# Reading an antibody interface with a ribosome-associated heat shock protein

The antibody Fv studied here covers a surface made of a helix face, part of a strand and the loops around them. Its target is a Synergistales heat shock protein implicated in recycling the 50S ribosomal subunit.

Target sequence: MRLDKYLKLSCLVKRRSVAAEMIDAGAVRLNGRPVKPASDVSDGDIVSVAFPFRLVEARVISSDERALRRGEPAAEIVAERRLDPEKNPWDDQAESLQGGHK

Starting antibody: VH: QVQLVQSGAEVKKPGASVKVSCKASGYTDEHDGVNWMRQAPGQGLEWMGWIRPYNGATTYADKFQGRVTFTLDTSISTAYMELSRLRSDDTAVYYCARWNKFNPFKDDYWGQGTLVTVSS VL: DVVMTQSPLSLPVTLGQPASISCRSSQSLLNYFGYNSLHWYLQKPGQSPQLLIYLASNRKSGVPDRFSGSGSGTDFTLKISRVEAEDVGVYYCMQDLETPYTFGQGTKLEIK

In silico complex, binder last:
């Protein structure tokens, strides 16, 4: 499933166009890496979303479109931390996500 | 520390084009949009659009669509704004600024402005 | 397009007195994450605009604490508790929720 679609269907981001813009603006990482809106999301991936004041990390439970449209669980929140909006949200993240790829 | 340095003032005739440069000195985040604004004499600020260095994506305000083009030369850390078919009401100071709407607090990087005067 | 309306457009103030500037938007600026995409800038005479307040109420580092922002949705206020001579200039509210990004008309603050 495309990452921008997953972010919308999982309700991590309410509109797909906003999700695509956030990805292009560098506010989203997949398994600790920068990504494109069309990047593929698989079950077990870690999606990290930087909001102005907090970072949310979620494990992908399901990337099946039909399941998500029925309201089945999309994500498990695995971490949340506060951000200083005047600092790069990723400066402290690289160490915590090293073991989280795939 | 980042500074945005713009090209010098220009005087143009109606129907001509102008190209304003905006050079960054220092580190910049490629995901931050390079925004272009203008300010006519004694008037407010008007957003013209933006270009993102990361992927070259552009958005133009409808008012300028078809007359404005944003480009990049990443080898010299420079963004360009070209406005064509100039008219007298295009007389303004043109600004570049870098900001990211999802992390806007790095937006203390504005260029000094470039006066473009369009007169016959 | 989101229309940003400031009042007053001209604000003469006595040194040391408070000042208040209103900004209203034609639609809610509350984004999907619960923050208002509304920012305040000061343009001092002969200078480029500089950011004062981000996301309605957050003072940028280095901005004096006499500046404060408040409001939500469509109604926002910038306050200066005691105006100083260096506060002279034009104040703009700006939204970056939706393109085209738009500014208020500006409020010219002057010492009377």
């Amino acid at each position: 499933m495309r990452l921008d679609k997953y972010l919308k269907l999982s309700c991590l981001v309410k509109r797909r166009s906003v999700a695509a813009e956030m990805i292009d603006a560098g506010a989203v990482r997949l398994n600790g890496r920068p990504v494109k809106p069309a990047s593929d999301v698989s079950d077990g991936d870690i999606v990290s979303v930087a909001f102005p004041f907090r970072l949310v990390e979620a494990r992908v439970i399901s990337s099946d479109e039909r399941a998500l449209r029925r309201g089945e669980p999309a994500a498990e929140i695995v971490a949340e931390r506060r951000l200083d909006p005047e600092k790069n949200p990723w400066d402290d993240q690289a160490e915590s996500l090293q073991g989280g790829h795939k | 520390q980042v500074q945005l340095v713009q090209s010098g003032a220009e005087v143009k005739k109606p129907g001509a084009s102008v190209k304003v440069s905006c050079k960054a000195s220092g580190y910049t985040d490629e995901h931050d949009g390079v925004n272009w604004m203008r300010q006519a004499p004694g008037q407010g600020l008007e957003w013209m659009g933006w270009i993102r260095p990361y992927n070259g994506a552009t958005t133009y305000a409808d008012k300028f669509q078809g007359r404005v083009t944003f480009t990049l030369d990443t080898s010299i850390s420079t963004a360009y704004m070209e406005l064509s078919r100039l008219r007298s009401d295009d007389t303004a100071v043109y600004y570049c600024a870098r900001w990211n709407k999802f992390n806007p607090f790095k937006d203390d990087y504005w260029g000094q402005g470039t006066l473009v005067t369009v007169s016959s | 397009d989101v229309v940003m309306t400031q009042s007053p457009l001209s604000l003469p103030v006595t040194l040391g007195q408070p000042a208040s500037i209103s900004c209203r938007s034609s639609q809610s600026l509350l984004n999907y994450f619960g923050y208002n995409s509304l920012h305040w800038y000061l343009q001092k005479p002969g200078q480029s605009p500089q950011l004062l307040i981000y996301l309605a109420s957050n003072r940028k580092s280095g901005v004096p604490d006499r500046f404060s922002g408040s409001g939500s949705g469509t109604d926002f206020t910038l306050k200066i508790s005691r105006v100083e001579a260096e506060d002279v200039g034009v104040y703009y509210c700006m939204q970056d929720l939706e393109t085209p990004y738009t500014f208020g008309q500006g409020t010219k603050l002057e010492i009377k």

All structures and outcomes come from computation, not from experiment. Residues are numbered sequentially along each chain, and each step is made on, and compared with, the parent sequence, meaning the best design so far.

## Step 1

How do heavy-chain N to L at position 55 and light-chain L to K at position 55 alter recognition of the target?

Result: Predicted recognition worsens greatly.

In the parent sequence, heavy-chain N55 grazes target D24, and light-chain L55 rests against target F53. Lysine may suit that aromatic neighbour poorly, but the variant cannot be placed reliably, and neither substitution is tested alone.

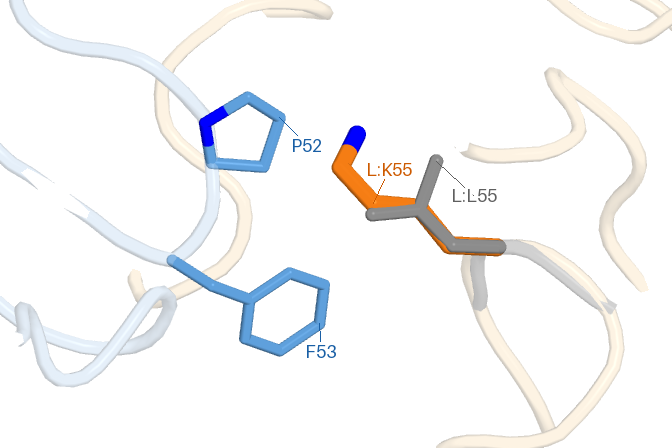
Light-chain L (gray) to K (orange) at position 55, overlaid on the parent pose, with target P52 and F53 in blue. Here and below, any dashes link polar atoms that lie close in one sampled model; the text counts only contacts that most of the models share.

## Step 2

Which binds more tightly, the parent sequence or the variant with heavy-chain N to F at position 103?

Result: The variant is predicted to, and it becomes the parent sequence.

Asparagine only brushes target P85 and P89, whereas phenylalanine settles against A50 and P89. Covering these nonpolar residues probably outweighs a lost contact between light-chain Y54 and target F53.

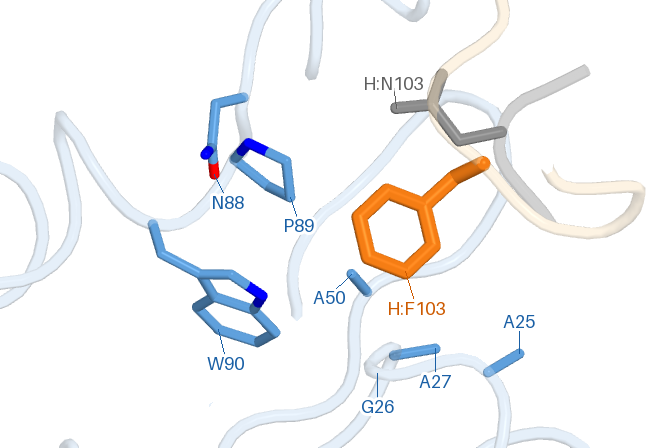
Heavy-chain N to F at position 103, with target A27, A50 and P89.

## Step 3

Do heavy-chain Y to L at position 54 and P to L at position 104 strengthen the antibody's hold?

Result: No, predicted binding stays roughly level, so neither is kept.

Leucine 54 still touches target D24 but loses tyrosine's hydrogen bond to the target V35 backbone. Position 104 loses its faint contacts, and heavy-chain F103 leaves target A50, apparently at little net cost.

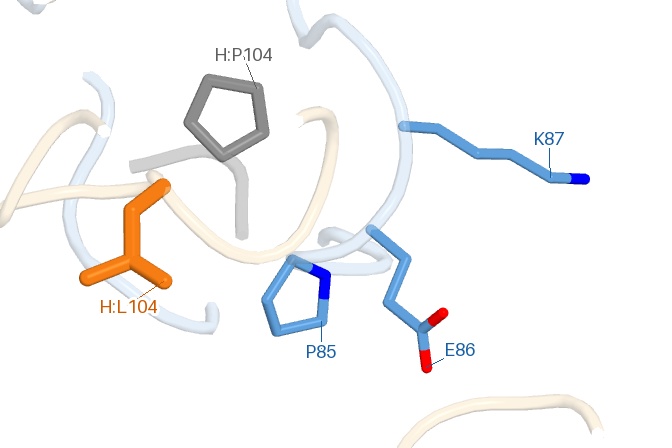
Heavy-chain P to L at position 104, with target P85, E86 and K87.

## Step 4

Does light-chain Y to R at position 32 make the antibody less effective at binding?

Result: Yes, it is predicted to be less effective.

Tyrosine lies against target R15 and V18. Arginine gives up V18 and brings its positive charge close to R15, making repulsion a likely cause.

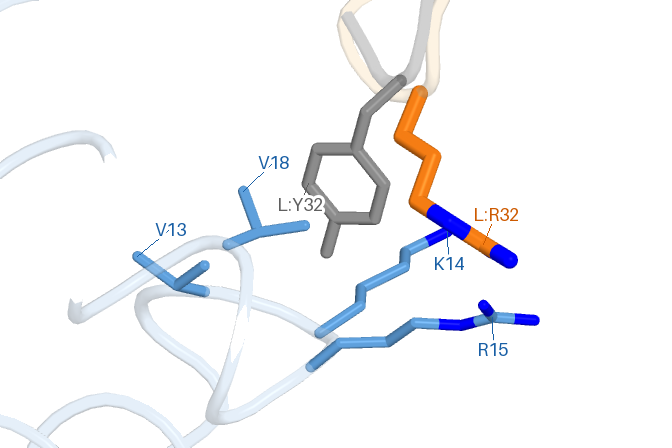
Light-chain Y to R at position 32, with target K14, R15 and V18.

## Step 5

Is the variant with light-chain Y to F at position 35 a poorer binder than the parent sequence?

Result: No, it is modelled as equivalent, and the parent sequence stays.

Both rings sit against target P52 and F53, suggesting that the hydroxyl adds little.

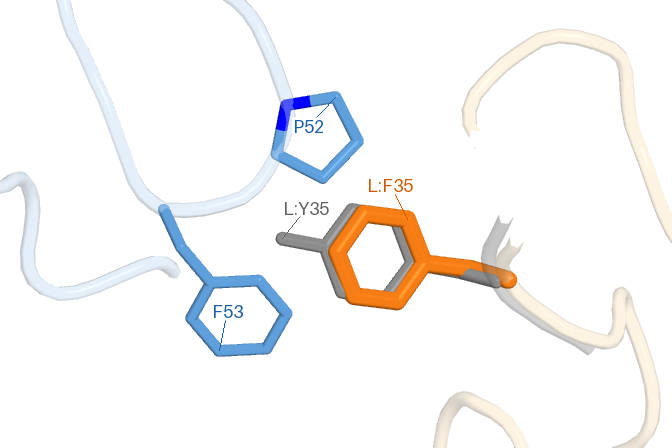
Light-chain Y to F at position 35, with target P52 and F53.

## Step 6

How does heavy-chain F to Y at position 102 alter recognition?

Result: Predicted recognition is essentially unchanged, and phenylalanine stays.

Either ring covers E21, M22 and A25 on the target helix. Tyrosine adds a hydrogen bond to E21, and light-chain Y35 gains one to the target P52 backbone. These may merely replace bonds to water.

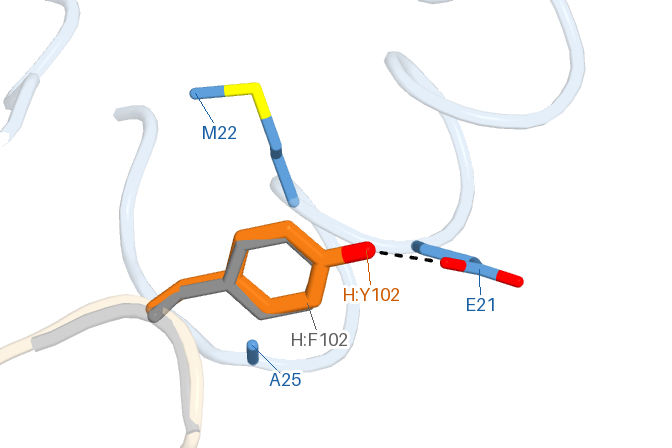
Heavy-chain F to Y at position 102, with target E21, M22 and A25.

## Step 7

Compare light-chain Y to W at position 32 with the parent sequence: which binds more tightly?

Result: Neither; the predictions look equivalent, so tyrosine remains.

Tryptophan meets the same target residues, R15 and V18, and its larger ring finds no new partner.

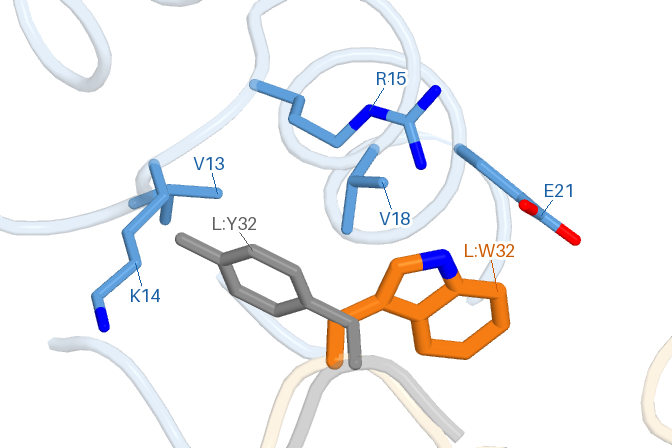
Light-chain Y to W at position 32, with target R15, V18 and E21.

## Step 8

Do heavy-chain Y to S at position 54 and light-chain Y to F at position 32 strengthen binding?

Result: No, computed binding stays about the same, and neither is carried forward.

Serine loses the bond to the target V35 backbone and scarcely reaches D24, while heavy-chain R52 gains a hydrogen bond to the D24 backbone, perhaps compensating. Phenylalanine preserves the contacts with target R15 and V18.

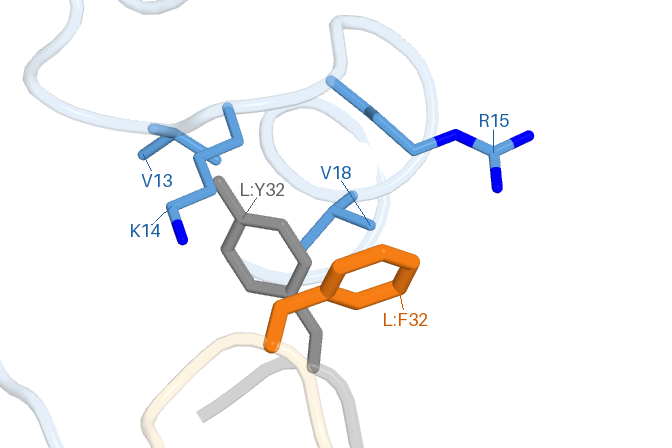
Light-chain Y to F at position 32, with target R15 and V18.

## Step 9

Do heavy-chain N to L at position 100 and light-chain S to V at position 61 make binding less effective?

Result: Yes, binding is expected to be less effective.

Both trade a side-chain hydrogen bond for nonpolar contact: position 100 at the target A25 backbone, and position 61 at target E86, although its own backbone bond survives. Leaving polar groups unpaired is a plausible cost, but each substitution's share is unknown.

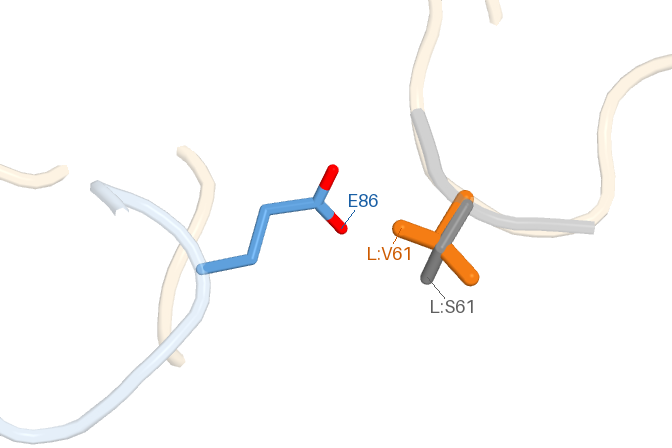
Light-chain S to V at position 61, with target E86.

## Step 10

Does heavy-chain R to V at position 52 give a poorer binder?

Result: Yes, the prediction is a poorer binder.

The long, positive arginine lies against acidic target D24. Valine makes no lasting contact, probably because it is too short.

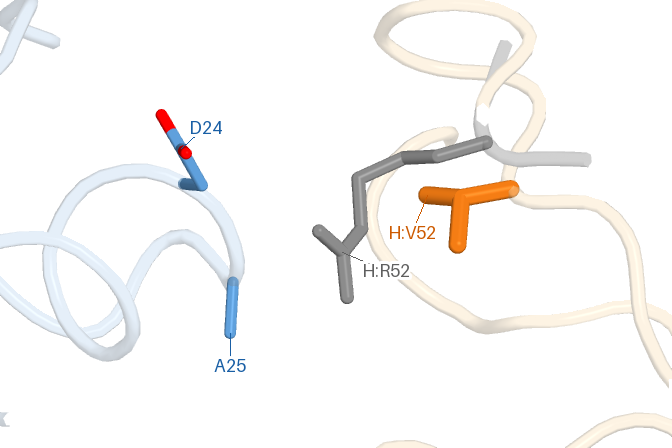
Heavy-chain R to V at position 52, with target D24 and A25.

## Step 11

How do heavy-chain H to K at position 31 and N to V at position 100 alter recognition?

Result: Modelled recognition becomes far worse.

In the parent sequence, histidine rests on target A25 and G26, and asparagine bonds to the A25 backbone. Valine's side chain cannot make that bond, but without a dependable structure for the variant, the cause remains uncertain.

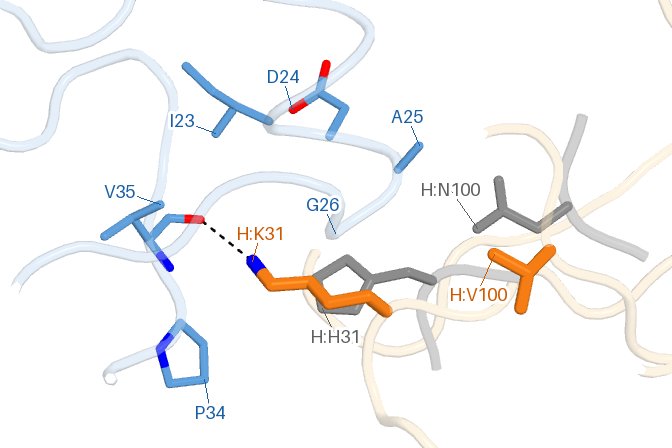
Heavy-chain H to K at position 31 and N to V at position 100, with target D24, A25 and G26.

## Step 12

Which binds more tightly, the parent sequence or the variant with light-chain Y to D at position 32?

Result: The variant does, by prediction, and becomes the parent sequence.

Aspartate exchanges ring contacts with target R15 and V18 for a salt bridge to R15, while heavy-chain Y54 slips off target D24. Since aromatic swaps change little here and arginine does worse, complementary charge is the likely explanation.

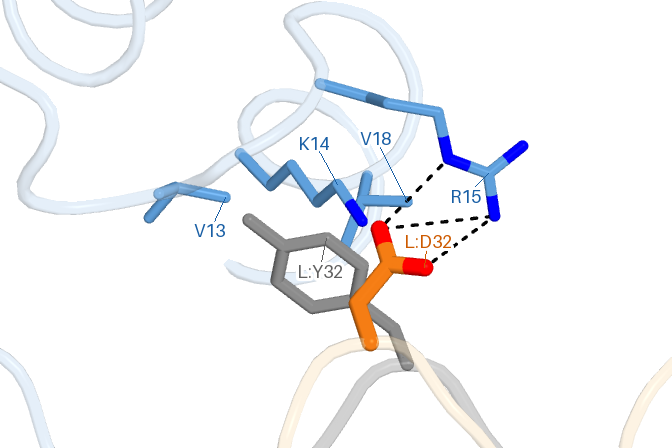
Light-chain Y to D at position 32, with target K14, R15 and V18.

## Step 13

Do heavy-chain R to Y at position 52 and K to T at position 106 make binding less effective?

Result: Yes, computed binding is less effective.

Tyrosine touches target A25 but forfeits the salt bridge that arginine now makes with D24. Threonine keeps only target E86, where lysine also reaches K87 and N88. Either loss could matter, despite a new hydrogen bond between heavy-chain D29 and target N88.

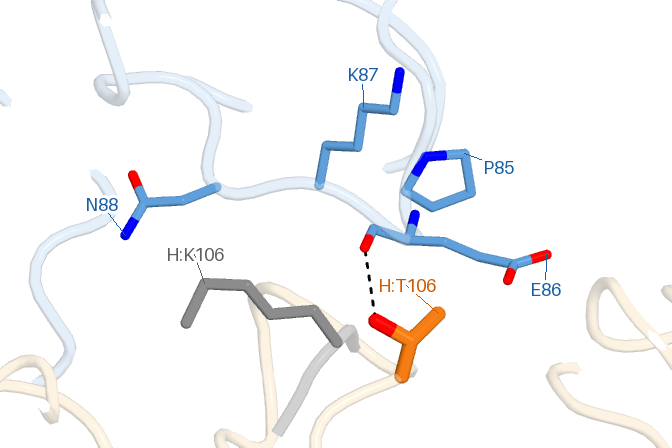
Heavy-chain K to T at position 106, with target E86, K87 and N88.

## Step 14

Is the variant with heavy-chain F to E at position 102 a poorer binder?

Result: Yes, it is predicted to be poorer.

Glutamate abandons target E21, M22 and A25 and only skims P52. Among other shifts, heavy-chain K101 loses its salt bridge to E21. An acid seems ill suited to this partly nonpolar, already acidic patch.

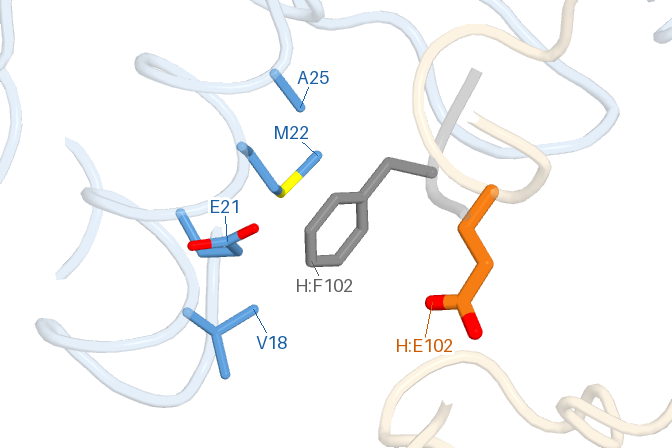
Heavy-chain F to E at position 102, with target E21, M22 and A25.

## Step 15

How does light-chain D to E at position 32 alter recognition?

Result: Predicted recognition is about the same, so aspartate stays.

Glutamate keeps the salt bridge to target R15, adds hydrogen bonds to the K14 and R15 backbones, and touches V13, K14 and V18. The shared charge appears to matter more than these extras.

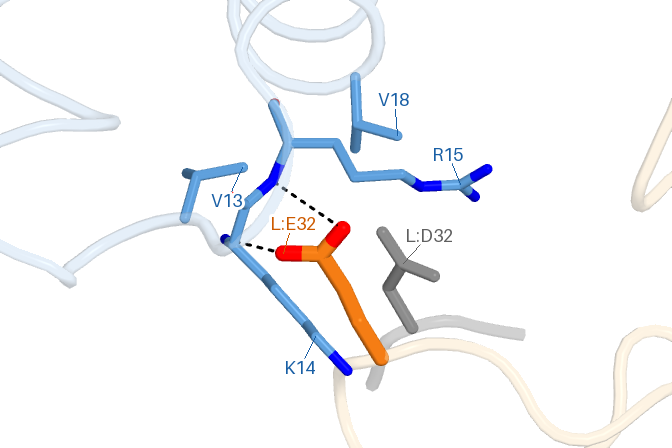
Light-chain D to E at position 32, with target V13, K14, R15 and V18.

## Step 16

Which binds more tightly, the parent sequence or the variant with heavy-chain F to G at position 105 and light-chain Y to F at position 35?

Result: The variant is predicted to, and both substitutions are kept.

Light-chain position 35 still meets target P52 and F53. Glycine gives up phenylalanine's packing and backbone hydrogen bond with target P85, but heavy-chain K106 takes over that bond, and light-chain Y54 gains one to target E86. The light-chain substitution alone is neutral in step 5, so glycine probably drives the gain, perhaps by letting the loop resettle.

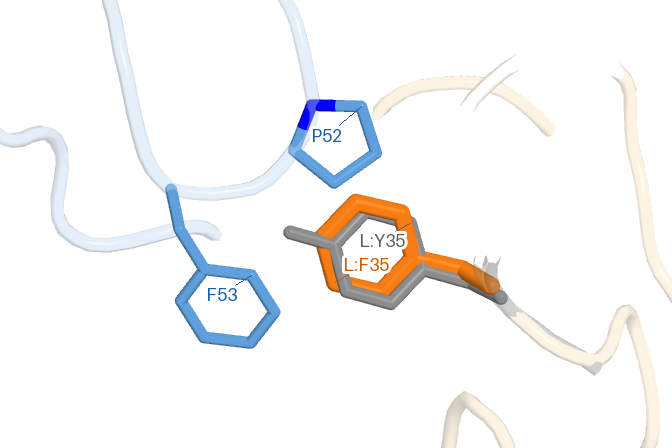
Light-chain Y to F at position 35, beside target P52 and F53.

## What this target wants

The best design, from step 16, carries heavy-chain F103 and G105 with light-chain D32 and F35. Its predicted binding is far better than that of the starting antibody.

Final antibody: VH: QVQLVQSGAEVKKPGASVKVSCKASGYTDEHDGVNWMRQAPGQGLEWMGWIRPYNGATTYADKFQGRVTFTLDTSISTAYMELSRLRSDDTAVYYCARWNKFFPGKDDYWGQGTLVTVSS VL: DVVMTQSPLSLPVTLGQPASISCRSSQSLLNDFGFNSLHWYLQKPGQSPQLLIYLASNRKSGVPDRFSGSGSGTDFTLKISRVEAEDVGVYYCMQDLETPYTFGQGTKLEIK

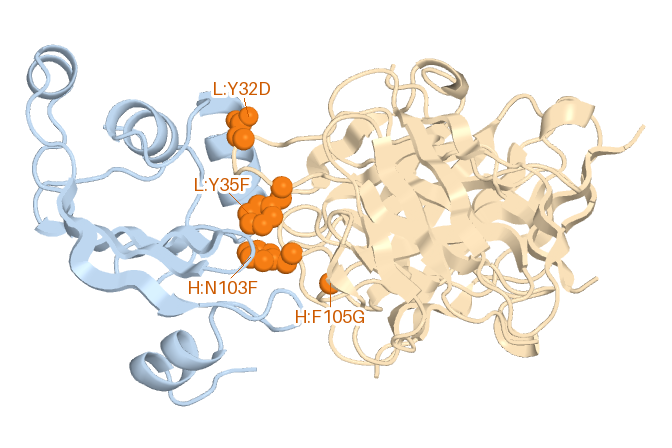
The final complex, with the target pale blue, the antibody pale orange and the substituted side chains as orange spheres.

The predictions favor aromatic rings on nonpolar patches: F or Y at heavy-chain 102 over target M22 and A25, heavy-chain F103 against target A50 and P89, and F or Y at light-chain 35 on target P52 and F53. Around these, they favor opposite charges, with an acid at light-chain 32 facing target R15 and arginine at heavy-chain 52 beside target D24. Glycine appears to suit heavy-chain 105, near target P85.

They disfavor arginine at light-chain 32, glutamate at heavy-chain 102 and valine at heavy-chain 52. Less certainly, because the evidence comes from paired substitutions, they favor keeping the hydrogen bonds of heavy-chain N100 and light-chain S61, and the contacts of heavy-chain H31 and K106 and light-chain L55.